# A helical minibinder on a putative restriction endonuclease domain

The surface covered by this binder consisted mostly of loops, bordered by parts of helices and strands, with leucines and tyrosines lying among charged side chains. It belonged to a putative restriction endonuclease domain-containing protein from Epulopiscium sp. Nele67-Bin004.

Target sequence: MEAYKTELIDGKELMLASPTTTHGAIVGTLHSIINLNLGKGCTVFTDCVDVVCDEKNIFVPDITVVKNKDIHNEKVVGTPKLVIEVWSLGNKQAERQKKKQLYAIKGIPQFIEIDYLRREVVSNSLVDGGYQTTKKVEVYPIYEYENANMVDEIDHVIFVDCVGIEVDMLDVFSGEILKYVPR

Starting minibinder, 69 residues: MESDFDEAELLFLRLSDDYSNLLDWVEENGPDAMSPRQAAAAAFYQDFFDRYGGRIHRLQARRRRLAAQ

Predicted starting complex, target first:
Amino acid sequence: MEAYKTELIDGKELMLASPTTTHGAIVGTLHSIINLNLGKGCTVFTDCVDVVCDEKNIFVPDITVVKNKDIHNEKVVGTPKLVIEVWSLGNKQAERQKKKQLYAIKGIPQFIEIDYLRREVVSNSLVDGGYQTTKKVEVYPIYEYENANMVDEIDHVIFVDCVGIEVDMLDVFSGEILKYVPR
Amino acid sequence: MESDFDEAELLFLRLSDDYSNLLDWVEENGPDAMSPRQAAAAAFYQDFFDRYGGRIHRLQARRRRLAAQ
Repeated sequence: MEAYKTELIDGKELMLASPTTTHGAIVGTLHSIINLNLGKGCTVFTDCVDVVCDEKNIFVPDITVVKNKDIHNEKVVGTPKLVIEVWSLGNKQAERQKKKQLYAIKGIPQFIEIDYLRREVVSNSLVDGGYQTTKKVEVYPIYEYENANMVDEIDHVIFVDCVGIEVDMLDVFSGEILKYVPR
Repeated sequence: MESDFDEAELLFLRLSDDYSNLLDWVEENGPDAMSPRQAAAAAFYQDFFDRYGGRIHRLQARRRRLAAQ
């Protein structure tokens, strides 16, 4: 058993940083929402699960949804249906770009990026071997002002393709799961 | 010069821009490269935006709208 968990990025080992409480809460809430709505024969994983992109690139996404048949020798070897990354200060831009490229090459049809410091969520869909942004939301609480002229973003919704549901990212940032219980 | 924003609003927008620039820098260089001054600034900005993020977001939207006119 390893003393710590690493990723391989272009053949170099990178230690996983310990998550912040904010990171953990977002991942846990998303995992719960997805798991409550997941179809038979699929599993949703949180951290510490290897996704094998190639021999030099083995990543550990914050959330991975995959068909059970695509898991081999305790690793995700086949192509996930969804990967979600929750970015922090420890994730350099070069790392983010490399992962995005390799997830597209792997053929992952949806890639969701959450930057909780910027309170920004981006959904990317695979089109012709690359990702195109299909939705970008900023996740700030609705702020009640007396000024009726205020223009505000009212749409925090990201569609999660593999479970076929709309997820309000404000619920994710606040830990709300009860809205997402089926039936 | 003439401005569509009062002094407090301009300060909020400037702090928002400064935070974004710091985050961009850290994403390029890594958090281990931050000076103690930069680390203190990051903590200050995070606390500030936790408190005022909704207001800042609306100011940014207003600025974008005015720039499009």

Nothing was measured in a laboratory: both the structures and the verdicts on the mutations came from computation. Each variant was built from and compared with the parent, the best design up to that point.

## S20→A, L23→Q and N29→Y

These mutations fell in the binder's first helix, where L23 rested against target R118, S20 grazed it, and N29 brushed target K92. The variant came out behind in the prediction, with no reliable placement. Losing leucine's nonpolar contact may have contributed.

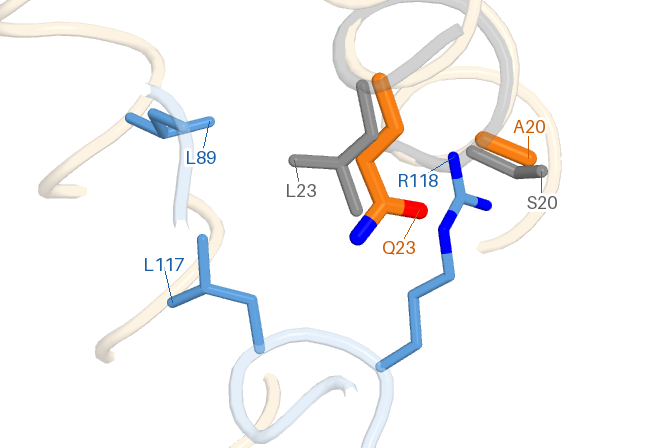
L23→Q and S20→A overlaid on the parent's pose, with old side chains gray, new ones orange, and target L89, L117 and R118 blue. Dashes in these pictures mark polar contacts in a single prediction; the text follows the consensus of the predictions, so the two can differ.

## Y52→H, H57→R and R58→H

In the binder's second helix, Y52 had no steady partner, H57 hydrogen-bonded to target E138 and touched Y140, and R58 lay against target Y145 and M150. The combination was predicted to be neutral and was not kept. R57 formed a salt bridge with E138, while H58 retained M150 but lost Y145, so gain and loss may have cancelled.

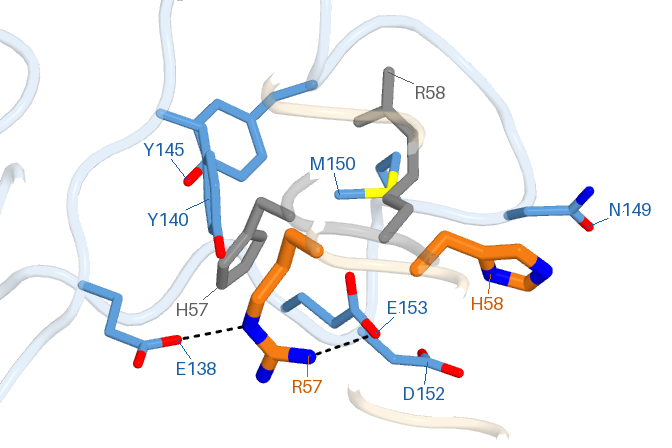
H57→R and R58→H beside target E138, Y140, Y145 and M150.

## R55→E, R58→L and R64→N

Of these second-helix arginines, R55 made no lasting contact, R58 met target Y145 and M150, and R64 skimmed target E138. Replacing them was predicted to impair binding. No dependable pose emerged; removing positive charge may have been unfavorable beside this acidic stretch of the target.

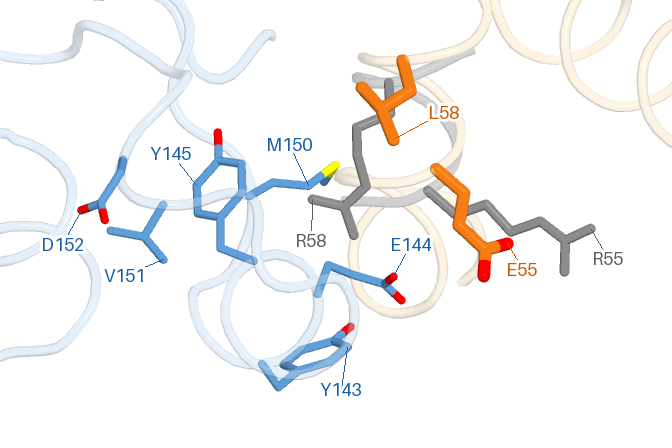
R58→L and R55→E near target Y143, E144, Y145 and M150.

## L23→W and R64→N

Tryptophan replaced the leucine against target R118, and asparagine the arginine at the edge of target E138. The modelled interface deteriorated, leaving the binder's position uncertain. The indole may have been too bulky, although R64→N could also have been responsible.

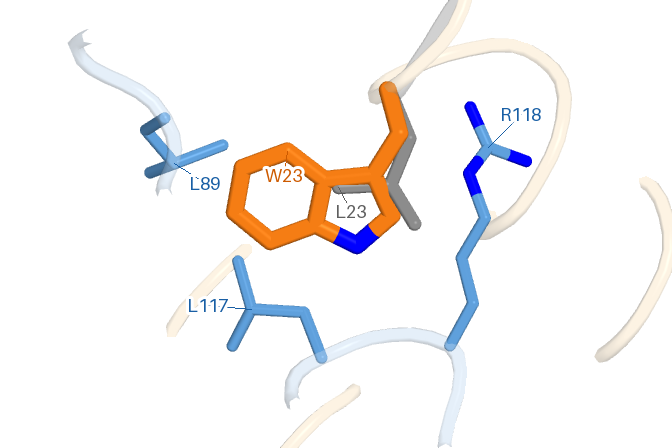
L23→W overlaid on the parent's pose, with target L89, L117 and R118.

## E27→W and G30→Y

First-helix E27 formed salt bridges with target R96 and R118 and a backbone hydrogen bond with Q93, but sat near the like-charged D115. G30, in the binder's loop, grazed target K92. The aromatic pair was predicted to be deleterious. Crowding was a possible cause, though no trustworthy pose was available to show it.

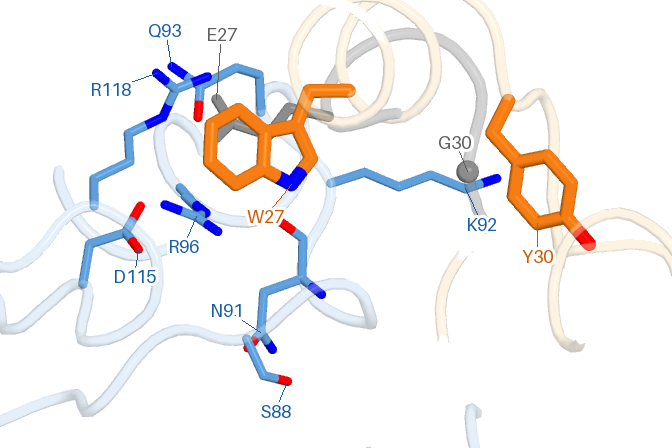
E27→W and G30→Y near target K92, Q93, R96, D115 and R118.

## V26→A and R58→H

Alanine replaced the first-helix valine against target L89, and histidine the arginine against target Y145 and M150. This variant came out ahead in the prediction and became the parent. The binder shifted: A26 still met L89, while H58 touched target M150 and I154 and hydrogen-bonded to E153. The shorter side chains may have allowed better seating, although binder E27 lost its backbone bond to Q93.

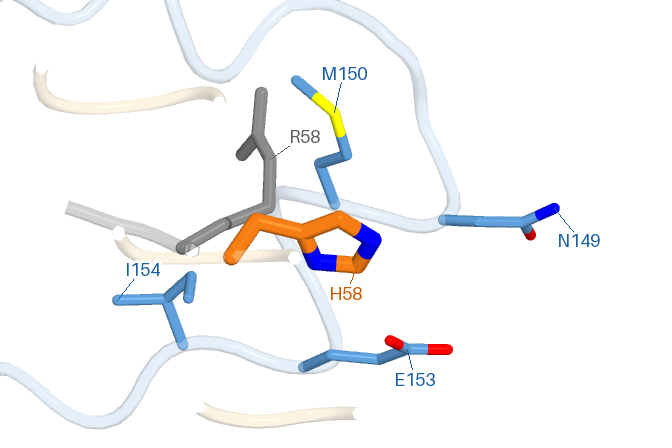
R58→H with target M150, E153 and I154, the old binder overlaid on the new pose.

## E27→Y, Q46→F and H57→R

Binder E27 still paired with target R96 and R118 beside D115. In the second helix, Q46 brushed target L117, and H57 contacted target E138, Y140 and Y145. The modelled interface improved, and all three mutations were carried forward.

Y27 lay against target L89, R96 and R118, hydrogen-bonded to D115 and restored the backbone bond to Q93. F46 covered target Y116 and L117, and R57 formed a salt bridge with E138. Relief of charge repulsion, nonpolar burial and the new ion pair could each have helped.

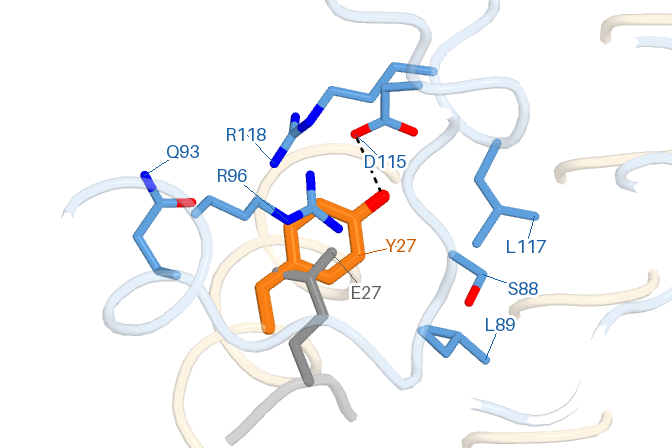
E27→Y among target L89, Q93, R96, D115 and R118.

## F49→H

Second-helix F49 leaned on target Y140. Histidine left the prediction essentially unchanged, and the parent stayed. H49 only grazed Y140 and binder D50 lost its hydrogen bonds to target Y143, suggesting that these contacts were dispensable.

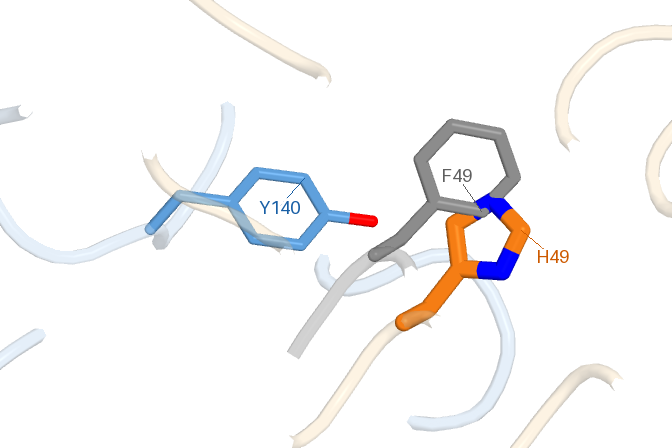
F49→H beside target Y140.

## Y27→P and D50→N

Binder Y27 occupied the site around target L89, R96 and D115, while second-helix D50 paired with target R119 and hydrogen-bonded to Y143. The variant fell far behind in the prediction. P27 retained only L89, and N50 made a hydrogen bond to R119 in place of the salt bridge. Proline removed the aromatic ring and may also have distorted the helix.

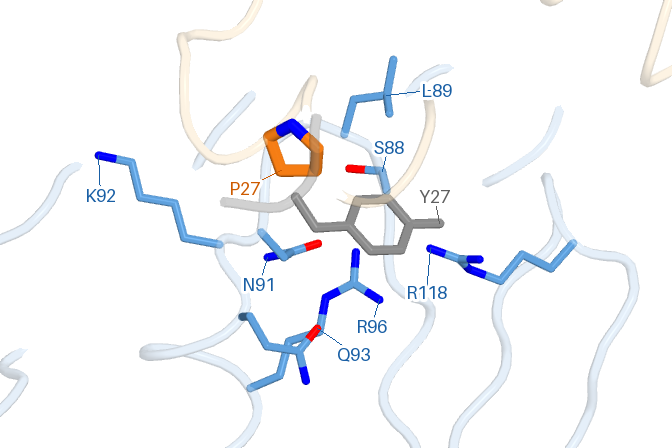
Y27→P near target L89, Q93, R96 and R118.

## Y27→W

Here the tyrosine that hydrogen-bonded to target D115 was changed alone. Tryptophan was predicted to be strongly deleterious, and the binder could not be placed with confidence. Aromatic character was apparently insufficient: the site probably suited tyrosine's smaller ring and hydroxyl.

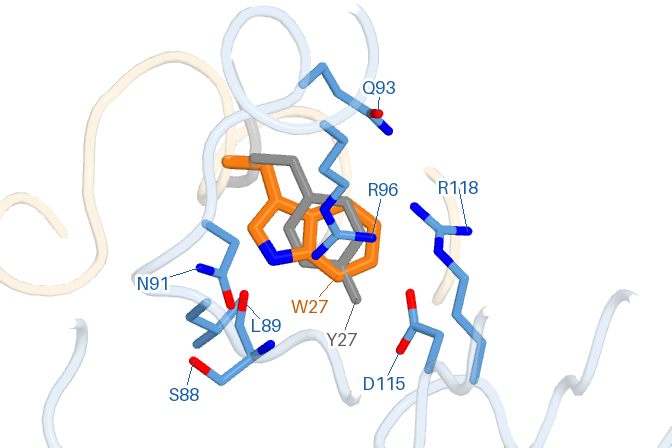
Y27→W near target L89, R96, D115 and R118.

## F46→Y and R57→K

Binder F46 covered target Y116 and L117, and R57 engaged target E138 and Y140. These conservative mutations were predicted to be neutral and were not retained. Y46 kept L117 and exchanged Y116 for a hydrogen bond to target R119, while K57 preserved the salt bridge. Similar chemistry seemed to suffice.

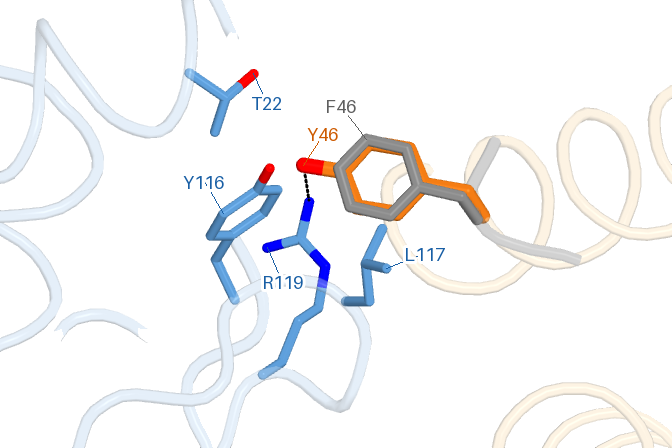
F46→Y beside target Y116, L117 and R119.

## L23→Q, F49→H and R55→N

In the parent, L23 sat against target L117 and R118, F49 met target Y140, and R55 skimmed target M150. The modelled interface deteriorated sharply, with no reliable pose. Since F49→H alone had been neutral, suspicion fell on the other mutations, particularly the polar glutamine at a packing position.

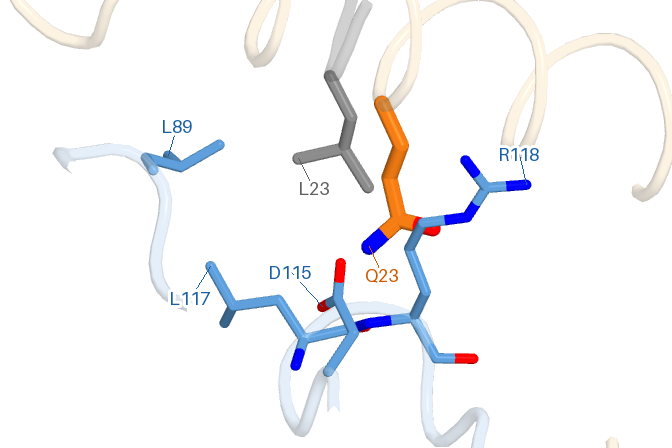
L23→Q near target L89, D115, L117 and R118.

## D24→K and R65→Y

Both original residues formed salt bridges, first-helix D24 with target R118 and second-helix R65 with target E153. Their replacement was predicted to impair binding severely. The arrangement of the complex was unresolved, but neither ion pair could persist, and lysine was likely to repel R118.

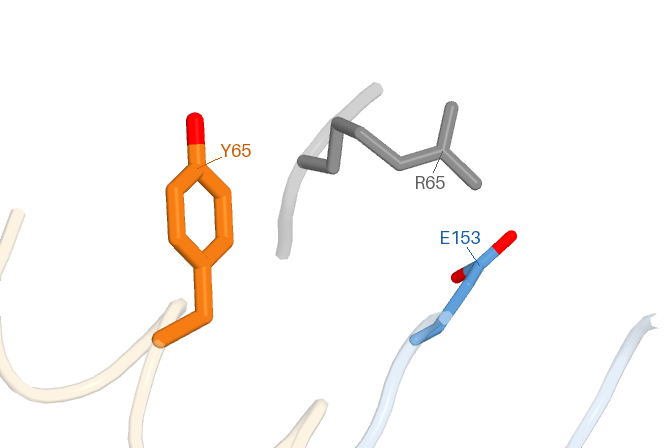
R65→Y overlaid on the parent's pose, beside target E153.

## L23→Y, F49→H and A61→V

Binder L23 contacted target L117 and R118, F49 touched target Y140, and second-helix A61 just reached target E153. This combination came out far behind in the prediction and lacked a convincing pose. A ring may have fitted poorly at position 23, though the valine's effect was not separated.

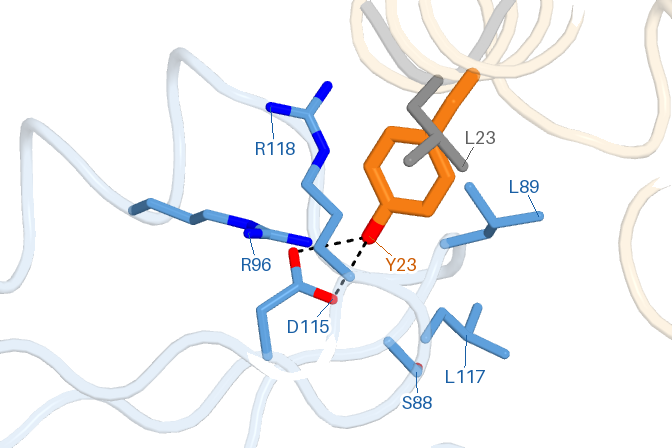
L23→Y near target L89, R96, L117 and R118.

## G53→A and G54→L

These second-helix glycines lay lightly against target Y140, with G54 also near target P141 and I154. Adding side chains was predicted to be deleterious. Both new residues packed against Y140 and L54 reached target M150, but binder H58 and R65 lost contact with target E153. The added bulk may have displaced the far end of the helix.

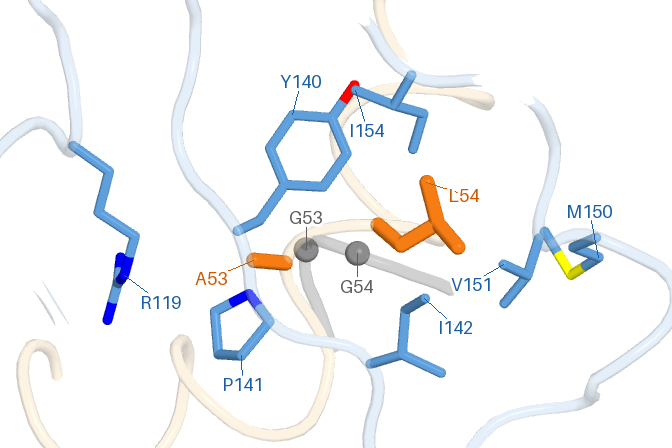
G53→A and G54→L near target Y140, P141, M150 and I154.

## D50→E

Binder D50 formed a salt bridge with target R119 and hydrogen-bonded to Y143. Lengthening it by a methylene was predicted to be beneficial, and the variant became the parent. E50 kept the salt bridge but lost the Y143 bonds. Longer reach may have eased the pairing, although the contacts alone did not explain the gain.

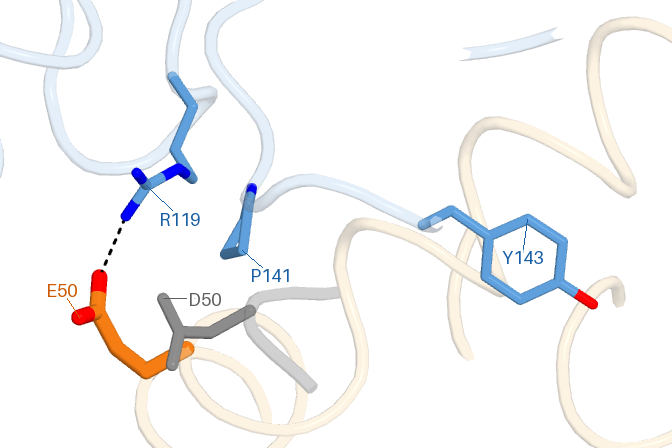
D50→E beside target R119, P141 and Y143.

## N29→H, Y52→H and A61→R

Binder N29 grazed target K92, while Y52 and A61 had no steady partners. Together the mutations were predicted to improve binding, and they were kept. R61 formed salt bridges with target E138 and E146 and lay against I154, while binder H58 gained a hydrogen bond to E146. H29 and H52 added no contacts, making R61 the likeliest contributor, though it was never tested alone.

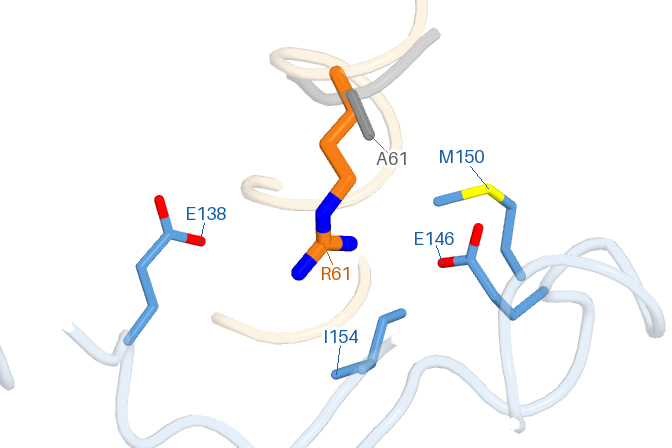
A61→R among target E138, E146, M150 and I154.

## The resulting design

That last variant was the best overall, far ahead of the start in the prediction and with a confidently modelled interface. It carried V26→A, E27→Y, N29→H, Q46→F, D50→E, Y52→H, H57→R, R58→H and A61→R.

Final sequence: MESDFDEAELLFLRLSDDYSNLLDWAYEHGPDAMSPRQAAAAAFYFDFFERHGGRIRHLQRRRRRLAAQ

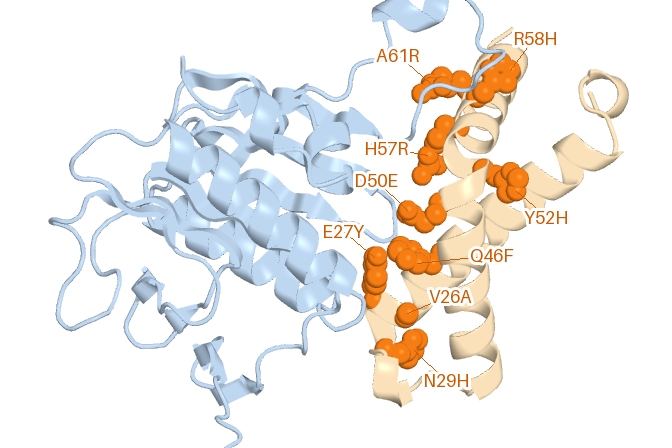
The final complex, with the target pale blue, the binder pale orange and side chains that differ from the start as orange spheres.

## What the target asked of a binder

On the binder's first helix, the predictions favored tyrosine at 27 against target L89, R96 and D115, leucine at 23 against target L117 and R118, and an acid at 24 facing R118. On the second, they favored an aromatic ring at 46 over target L117, glutamate at 50 for target R119, and positive side chains at 57 and 61, with histidine at 58, facing the acidic patch of target E138 and E146.

They disfavored tryptophan or proline at 27, polar or aromatic replacements at 23, charge reversal at 24, and added bulk at glycines 53 and 54. Most of these preferences were inferred from combined mutations; only tyrosine over tryptophan at 27 and glutamate over aspartate at 50 were isolated.